Our target is the BRCT domain of DNA ligase from Thermotoga sp.

Here is its sequence: MKLDILKGLTFAVTGTLKNFTREEIVEFFEKLGAKVVNSVSRNTDYLIVGENPGSKYEKAKMLKVKTMSEEEFLEFVRKRAELKGYNFDE

And here is the starting minibinder: NNFKYKFKVENFGDIDEVAEEFERVVEEIIEEYLPKNELDKAIQLVMEAFVLLFPAIPKKNKAELVKILLRLIHEVERRFKEANQ

Here is the predicted structure of the unmutated complex.
């Protein structure tokens, strides 16, 4: 079963992430309800950009797909969790 | 929020304390749902515990908490698989 934190969103990843392997971050996305794709298209909501990004970054620029760093993605998850009502105040 | 497990964290800036408490809550989830063979429910509750903790910890510790989450999910899956052999 998957949570709805990222439900309805499609992500792609390019470059090398600081804290995660590609397999780890893909699993995390999917546990939060996101779809992860290997190729950027006009239907990609966000591209996560690590170090030394390749052709996916250029394609995202051409298609005007929004990009995020690894840190920005983690902050995005935090904000969505709070908007969905997940907070520690009981 | 109707999450039934309680976290007892005194310092959310201490990632070791947070990890220990997260692990303890996951063990409570396993104890409740493993005998029922309800893996999907157990994983749902582990994810709910994570999303409650994630906003509460400092930015510098968020990547580590994600890695802890993934390890705990795999541990839950392993425990359920072994119990059904």
């Amino acid at each position: 079963m998957k949570l709805d934190i990222l439900k309805g969103l499609t992500f792609a990843v390019t470059g090398t992430l600081k804290n995660f392997t590609r397999e780890e971050i893909v699993e995390f996305f999917e546990k939060l309800g996101a779809k992860v794709v290997n190729s950027v298209s006009r239907n990609t909501d966000y591209l996560i950009v690590g170090e030394n990004p390749g052709s996916k970054y250029e394609k995202a620029k051409m298609l005007k797909v929004k990009t995020m760093s690894e840190e920005e993605f983690l902050e995005f998850v935090r904000k969505r969790a709070e908007l969905k009502g997940y907070n520690f105040d009981e | 929020n109707n999450f039934k497990y309680k976290f007892k964290v005194e310092n959310f800036g201490d990632i070791d304390e947070v990890a220990e408490e997260f692990e303890r809550v996951v063990e409570e989830i396993i104890e409740e749902y493993l005998p029922k063979n309800e893996l999907d429910k157990a994983i749902q509750l582990v994810m709910e515990a994570f999303v409650l903790l994630f906003p509460a910890i400092p930015k510098k510790n968020k990547a580590e908490l994600v890695k802890i989450l993934l390890r705990l999910i795999h541990e839950v899956e392993r425990r359920f698989k072994e119990a059904n052999q």

Every structure and binding outcome here is a computer prediction, and none has been measured in an experiment.

We begin with the starting binder as the template, meaning the best design so far. With p.Val66Gln, the binder is expected to bind far less tightly. Its Val66, in helix 3, rests against the target's Phe20 and Phe28, whereas the glutamine variant has no reliable placement. A polar amide probably suits those aromatic rings poorly.

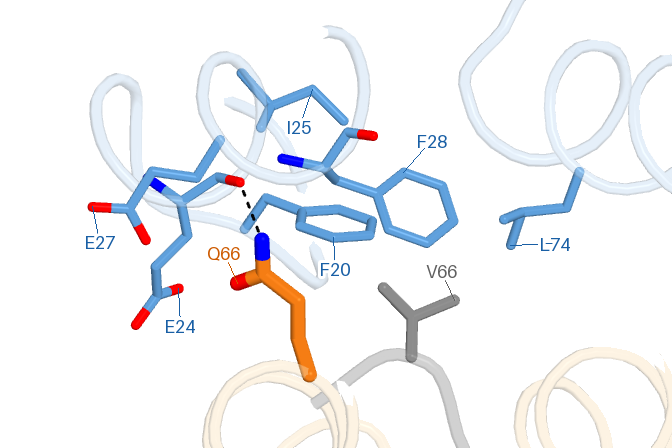
Here is p.Val66Gln near target Phe20 and Phe28, with the old side chain gray, the new one orange and target residues blue. These views use one predicted model apiece and draw its polar contacts as dashes; the description keeps to bonds found in a majority of the models.

Carrying p.Phe7Ala, p.Val51Ser and p.Leu52Ile, the binder forms a weaker predicted interaction than the template does. Its loop residue 7 lets go of target Phe88, while residue 52, in helix 2, switches from target Tyr86 to Phe88. Binder Val51 lies against target Leu3, Ile5 and Tyr86, but serine only grazes Leu3. Lost hydrophobic contact is a plausible cause, though we cannot blame any one substitution.

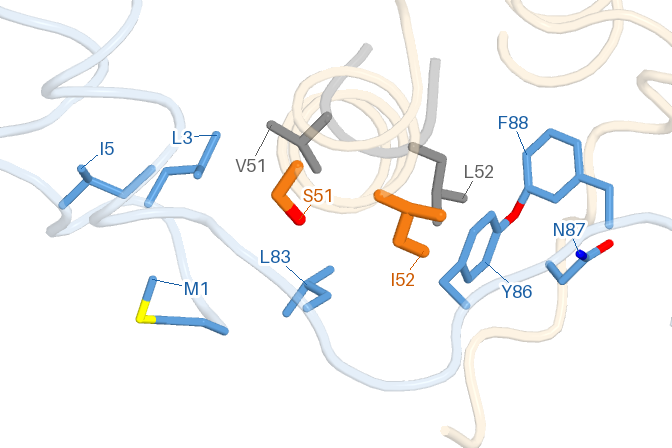
We see p.Val51Ser and p.Leu52Ile with target Leu3, Ile5, Tyr86 and Phe88.

The thing to know about p.Phe12Val, p.Pro55Arg and p.Ile73Tyr is that together they weaken the modelled interaction. Binder Arg55 turns proline's contact with target Glu82 into a salt bridge and adds hydrogen bonds to target Asn87 and the Tyr86 backbone. Binder Tyr73 adds a hydrogen bond to target Lys31. Yet binder residues 12 and 51 lose target Phe88 and Leu3, respectively, and the polar gains may not repay that.

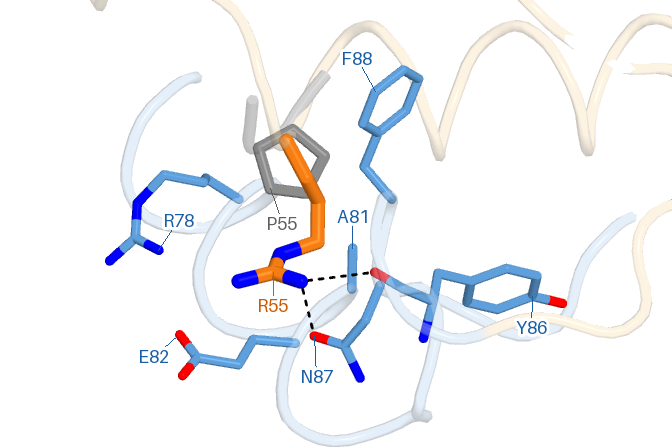
This is p.Pro55Arg beside target Glu82, Tyr86 and Asn87.

Against the template, p.Phe7Ile with p.Lys59Ala is predicted to make a better binder, and this design becomes the template. Binder residues 7 and 12 lose target Phe88, Val51 and Leu52 lose target Tyr86, and residue 59, in helix 3, gives up a glancing contact with target Glu75. These losses do not explain the gain.

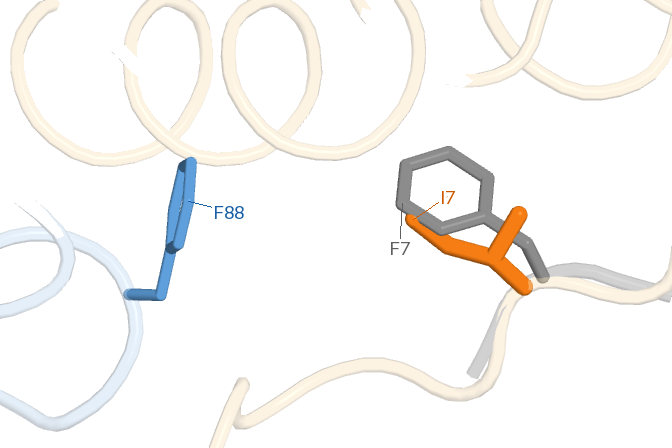
Here p.Phe7Ile appears with target Phe88.

Carrying p.Phe3Arg, the binder is expected to attach less firmly. Neither side chain at this loop position holds the target steadily, but the binder shifts. Its Gln44 leaves target Met1 and its Met47 leaves target Lys31 and Leu32, although its Glu48 reaches target Tyr86. The effect looks indirect.

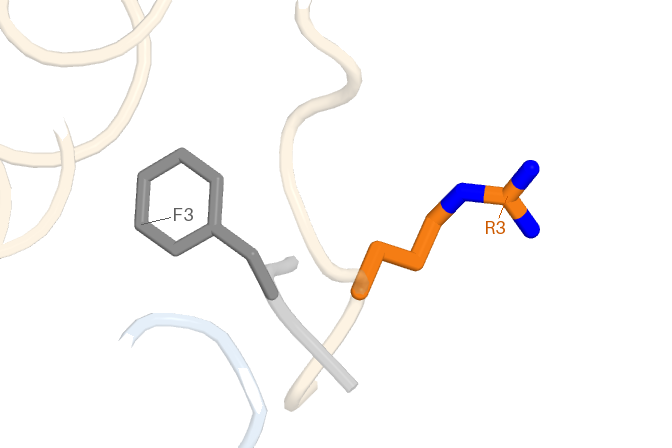
This shows p.Phe3Arg, with the old binder laid onto the new pose and no target residue close enough to draw.

If p.Ala63Trp, p.Val66Phe and p.Leu70Trp are engineered into this binder, the target is predicted to find it a far looser partner. In the template, these helix 3 positions cover target Asn19, Phe20, Glu24, Glu27 and Phe28. With all of them enlarged, no convincing complex emerges, which suggests too much bulk for a closely fitting surface.

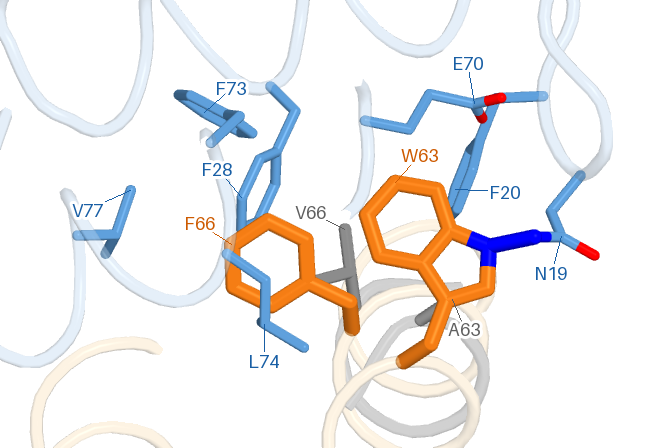
We see p.Ala63Trp and p.Val66Phe with target Asn19, Phe20 and Phe28.

With p.Phe54Arg and p.Leu70Phe, the binder is expected to bind much less tightly. Its Phe54, in helix 2, nestles against target Leu74, Val77 and Arg78, and its Leu70 lies along target Glu24 and Glu27. The variant cannot be placed with confidence. Charge in a hydrophobic patch is one suspect, and crowding at position 70 is another.

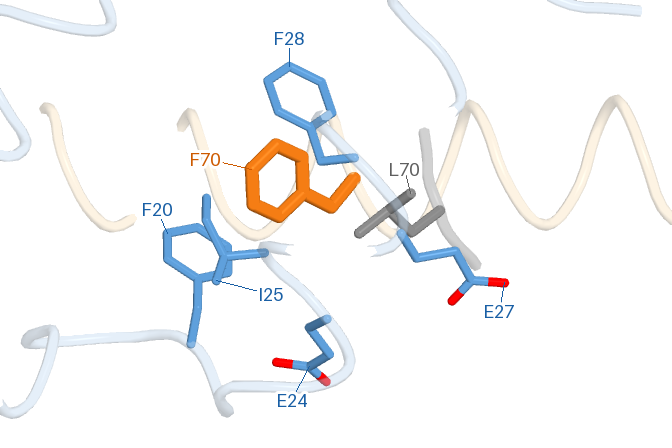
This is p.Leu70Phe near target Glu24, Glu27 and Phe28.

Carrying p.Phe54Lys alone, the binder forms a far weaker computed interaction than the template does. Again the binding arrangement becomes uncertain, and now position 54 is isolated. Lysine presumably puts a charge where the ring covered target Leu74 and Val77, next to the target's positive Arg78.

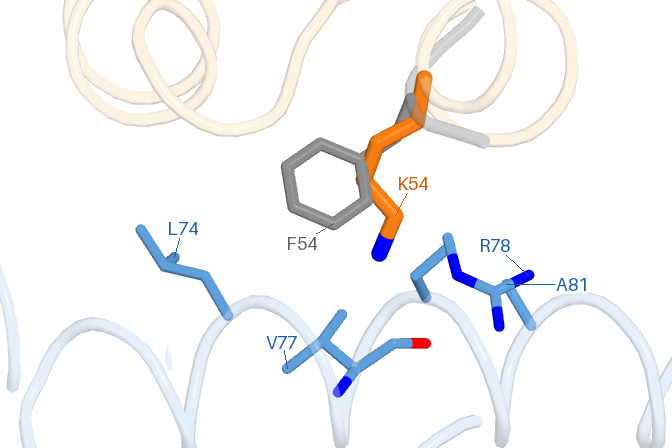
Here p.Phe54Lys is laid onto the earlier pose, beside target Leu74, Val77 and Arg78.

What matters about p.Gln44Leu with p.Pro55Glu is that the pair greatly weakens the predicted interaction. In helix 2, residue 44 loses target Met1 and Met47 loses target Leu32. Binder Pro55 sits against target Arg78 and Glu82, which glutamate hardly reaches. Repulsion from Glu82 may contribute, though the two substitutions are not separated.

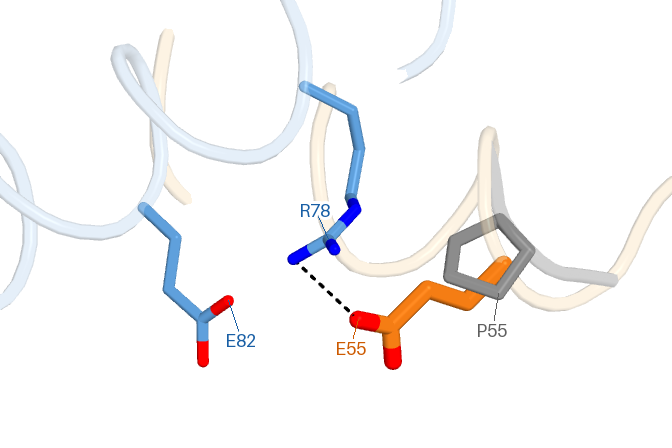
We see p.Pro55Glu with target Arg78 and Glu82, the old binder laid onto the new pose.

Against the template, p.Gln44Glu, p.Val51Ala and p.Phe54Leu are predicted to leave binding about unchanged, so the template stays. Binder Glu44 trades target Met1 for a light touch on Lys2, and Ala51 trades target Leu3, Ile5, Ala81 and Phe88 for Tyr86. Binder Leu54 loses target Leu74 but keeps Val77 and Arg78. A smaller hydrophobic residue seems tolerable there, perhaps helped by binder Ile7 and Phe12 regaining target Phe88.

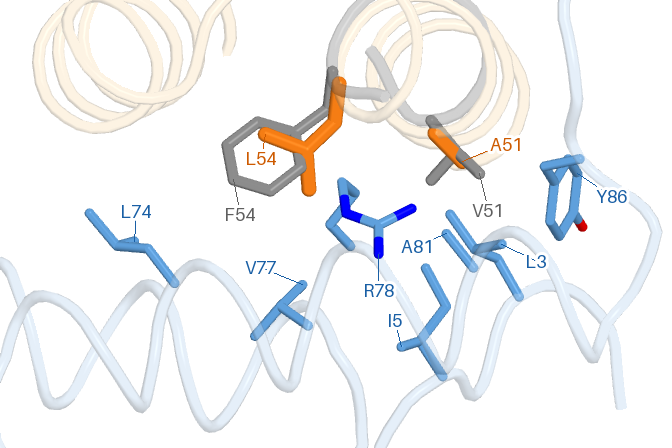
These are p.Val51Ala and p.Phe54Leu among target Leu74, Val77, Arg78 and Tyr86.

Carrying p.Met47Leu, the binder is expected to attach more firmly, and we carry this design forward as the template. Methionine at this helix 2 position meets target Leu3, Lys31 and Leu32, while leucine keeps only Leu3. Elsewhere, binder Asn2 gains a hydrogen bond to the backbone of target Phe88, binder Phe3 leans on that residue, and binder Val51 reaches target Lys84. Leucine may help the surrounding interface settle.

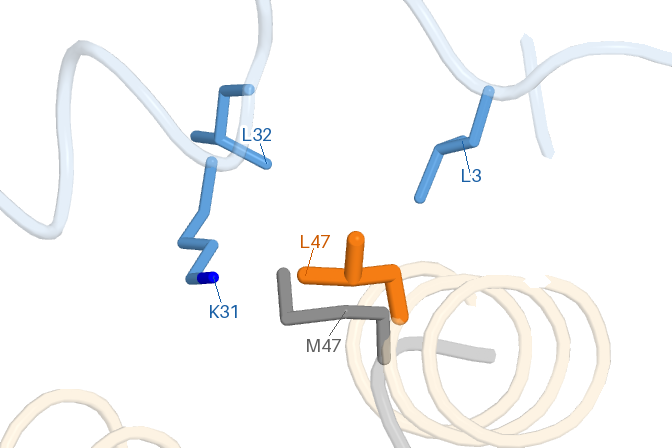
Here is p.Met47Leu with target Leu3, Lys31 and Leu32.

If p.Asn2Leu, p.Glu10Lys and p.Val51Met go into this binder, the target is predicted to find it much the same partner, and the template stands. Binder residue 2 loses its hydrogen bonds to target Asn87 and Phe88, while residue 10 has no lasting contact either way. Binder Met51 exchanges target Lys84 and Phe88 for Ile5 and Tyr86, and binder Ile7 and Phe12 take over Phe88. Gains and losses may cancel.

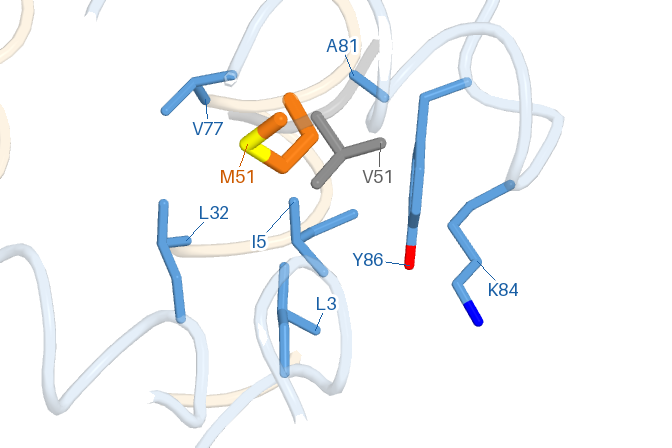
This is p.Val51Met among target Leu3, Ile5, Ala81 and Tyr86.

With p.Val51Ile, the binder is expected to bind about as tightly, so valine stays. Isoleucine keeps the contacts with target Leu3, Ala81, Lys84 and Phe88 and adds Ile5. The site apparently accepts an extra carbon without rewarding it.

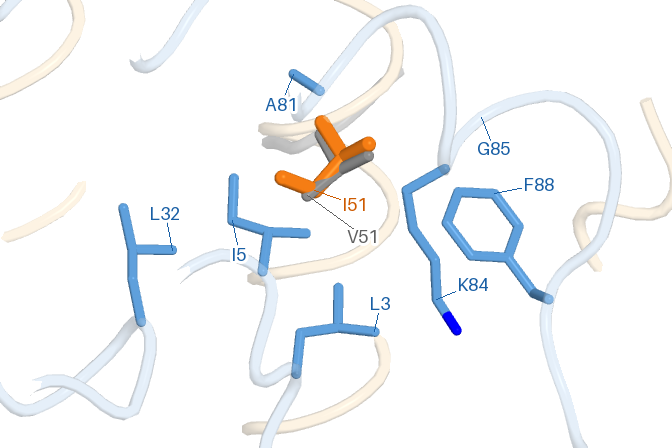
We see p.Val51Ile with target Leu3, Ile5, Ala81, Lys84 and Phe88.

Carrying p.Val66Gly, the binder forms a much weaker modelled interaction than the template does. Glycine loses target Phe20 and only brushes Phe28, although binder Phe50 picks up target Leu32. Removing the valine side chain probably leaves a cavity, and glycine may also loosen helix 3.

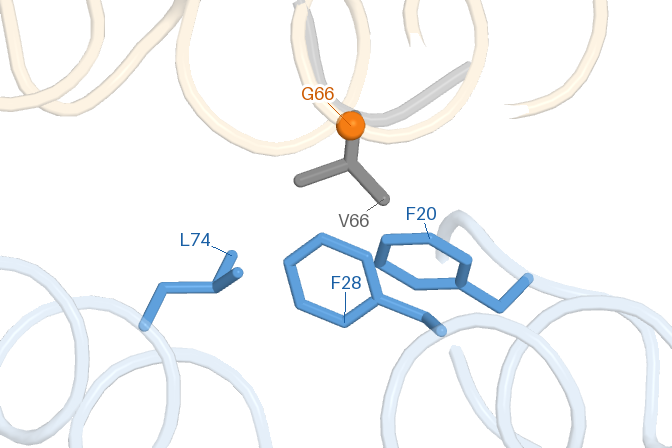
Here is p.Val66Gly beside target Phe20, Phe28 and Leu74.

The thing to know about p.Gln44Glu is that it leaves the predicted interaction essentially alone, and it is not kept. In this template, binder Gln44 only skims target Met1 and Lys2, and glutamate skims Met1 and Leu3. Such a peripheral position can probably keep a charge in water.

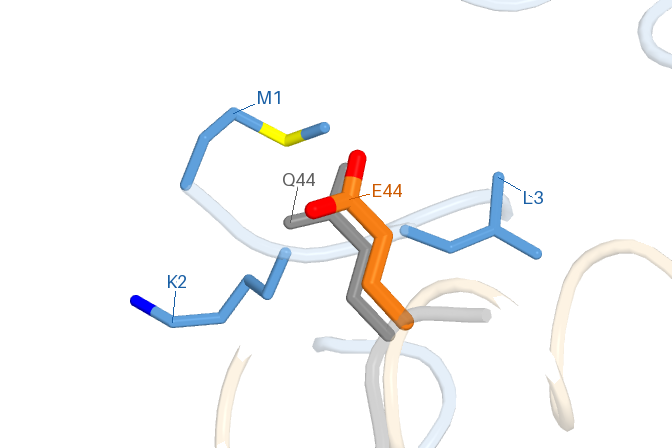
This is p.Gln44Glu near target Met1, Lys2 and Leu3.

Against the template, p.Phe54Asp with p.Ala63Gly is predicted to make a far poorer binder. Its Asp54 loses target Val77 and scarcely reaches Leu74 and Arg78, while its Gly63 keeps only a trace of alanine's contact with target Asn19 and Phe20. Binder Asn2, Phe3 and Glu48 also release target Phe88. This fits a dislike of either charge at position 54, though glycine may share the blame.

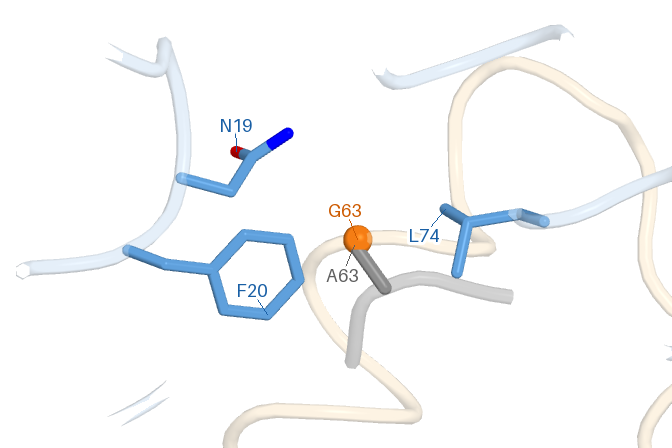
We see p.Ala63Gly with target Asn19, Phe20 and Leu74.

Carrying p.Phe12Met, p.Pro55Val and p.Ala59Lys, the binder is expected to attach more firmly, and this becomes the template. Its Met12 reaches target Phe88, which Phe12 was not holding, and its Ile7 joins in as its Asn2, Phe3 and Glu48 withdraw. Binder Val55 meets target Arg78 and Glu82, where proline met Ala81 and Glu82. The restored Lys59 just brushes target Glu75. Better nonpolar packing is plausible, but the credit belongs to the set.

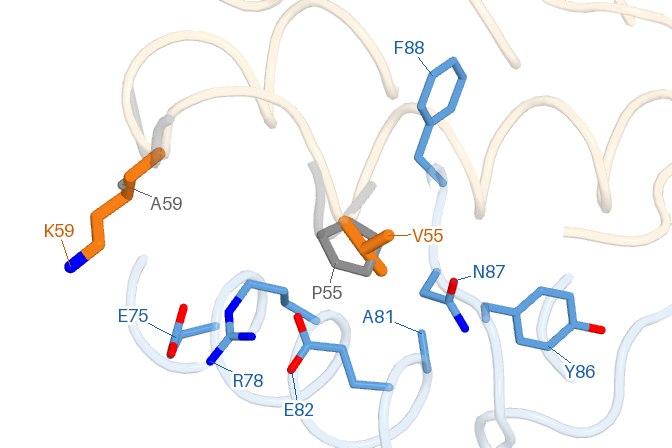
These are p.Pro55Val and p.Ala59Lys with target Glu75, Arg78 and Glu82.

If p.Ile43Val is built into this binder, the target is predicted to find it an essentially unchanged partner, so isoleucine stays. Shortening this helix 2 side chain trades contact with target Met1 for a faint touch on Lys31, suggesting that its hold on Met1 contributes little.

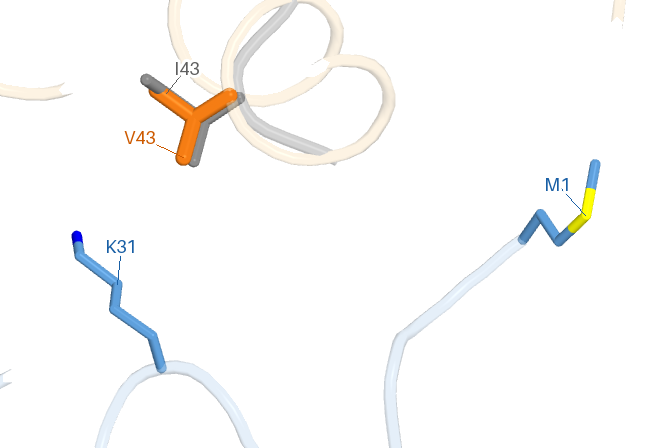
Here is p.Ile43Val with target Met1 and Lys31.

With p.Val66Met, the binder is expected to bind far less tightly. Methionine keeps valine's contacts with target Phe20 and Phe28 and even adds Leu74, so the contacts alone do not explain the drop. A long, flexible side chain may fit poorly where compact valine sits comfortably.

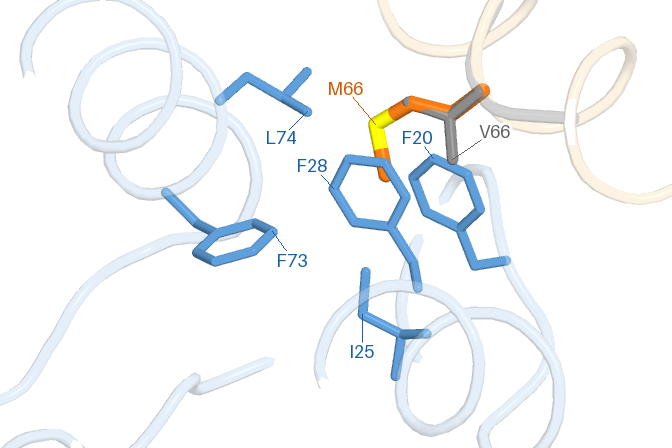
This is p.Val66Met among target Phe20, Phe28 and Leu74.

The best design overall carries p.Phe7Ile, p.Phe12Met, p.Met47Leu and p.Pro55Val, with position 59 back to lysine. It is predicted to bind far better than the starting binder, and its interface is modelled with confidence.

Here is its sequence: NNFKYKIKVENMGDIDEVAEEFERVVEEIIEEYLPKNELDKAIQLVLEAFVLLFVAIPKKNKAELVKILLRLIHEVERRFKEANQ

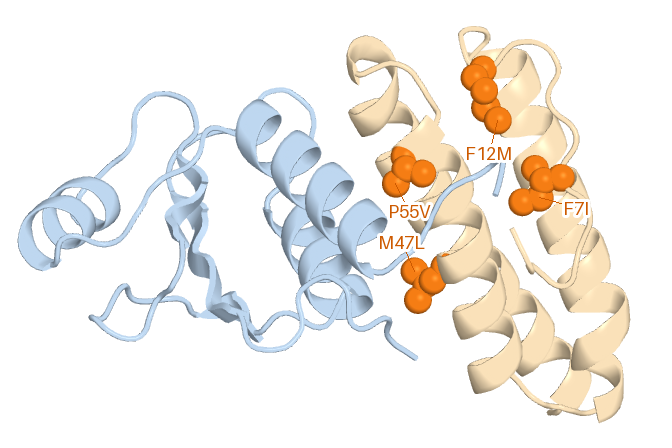
The whole final complex has the target in pale blue and the binder in pale orange, with side chains that differ from the start as orange spheres.

So what does this target want? The predictions favor a closely fitted hydrophobic center. On binder helix 3, that means Val66 against target Phe20 and Phe28, where glycine, glutamine and methionine each cost a great deal. Nearby, they favor keeping Ala63 and Leu70, although these change only alongside other substitutions. On binder helix 2, they favor an uncharged, hydrophobic residue 54 against target Leu74, Val77 and Arg78, with phenylalanine retained and leucine tolerated in one combination.

Around that center, the predictions favor leucine at binder position 47 and a nonpolar residue at 51, where size is flexible. Valine at 55, and Ile7 and Met12 against target Phe88, are supported only as parts of combinations. Binder positions 43 and 44 tolerate modest changes. Binder Lys67, His74 and Glu77 supply polar links to target Glu24, Glu27 and Lys31, respectively, but are never varied here. The predictions argue against charge at 54, probably against charge at 55, and against crowding or hollowing out helix 3 where it faces the target's aromatic rings.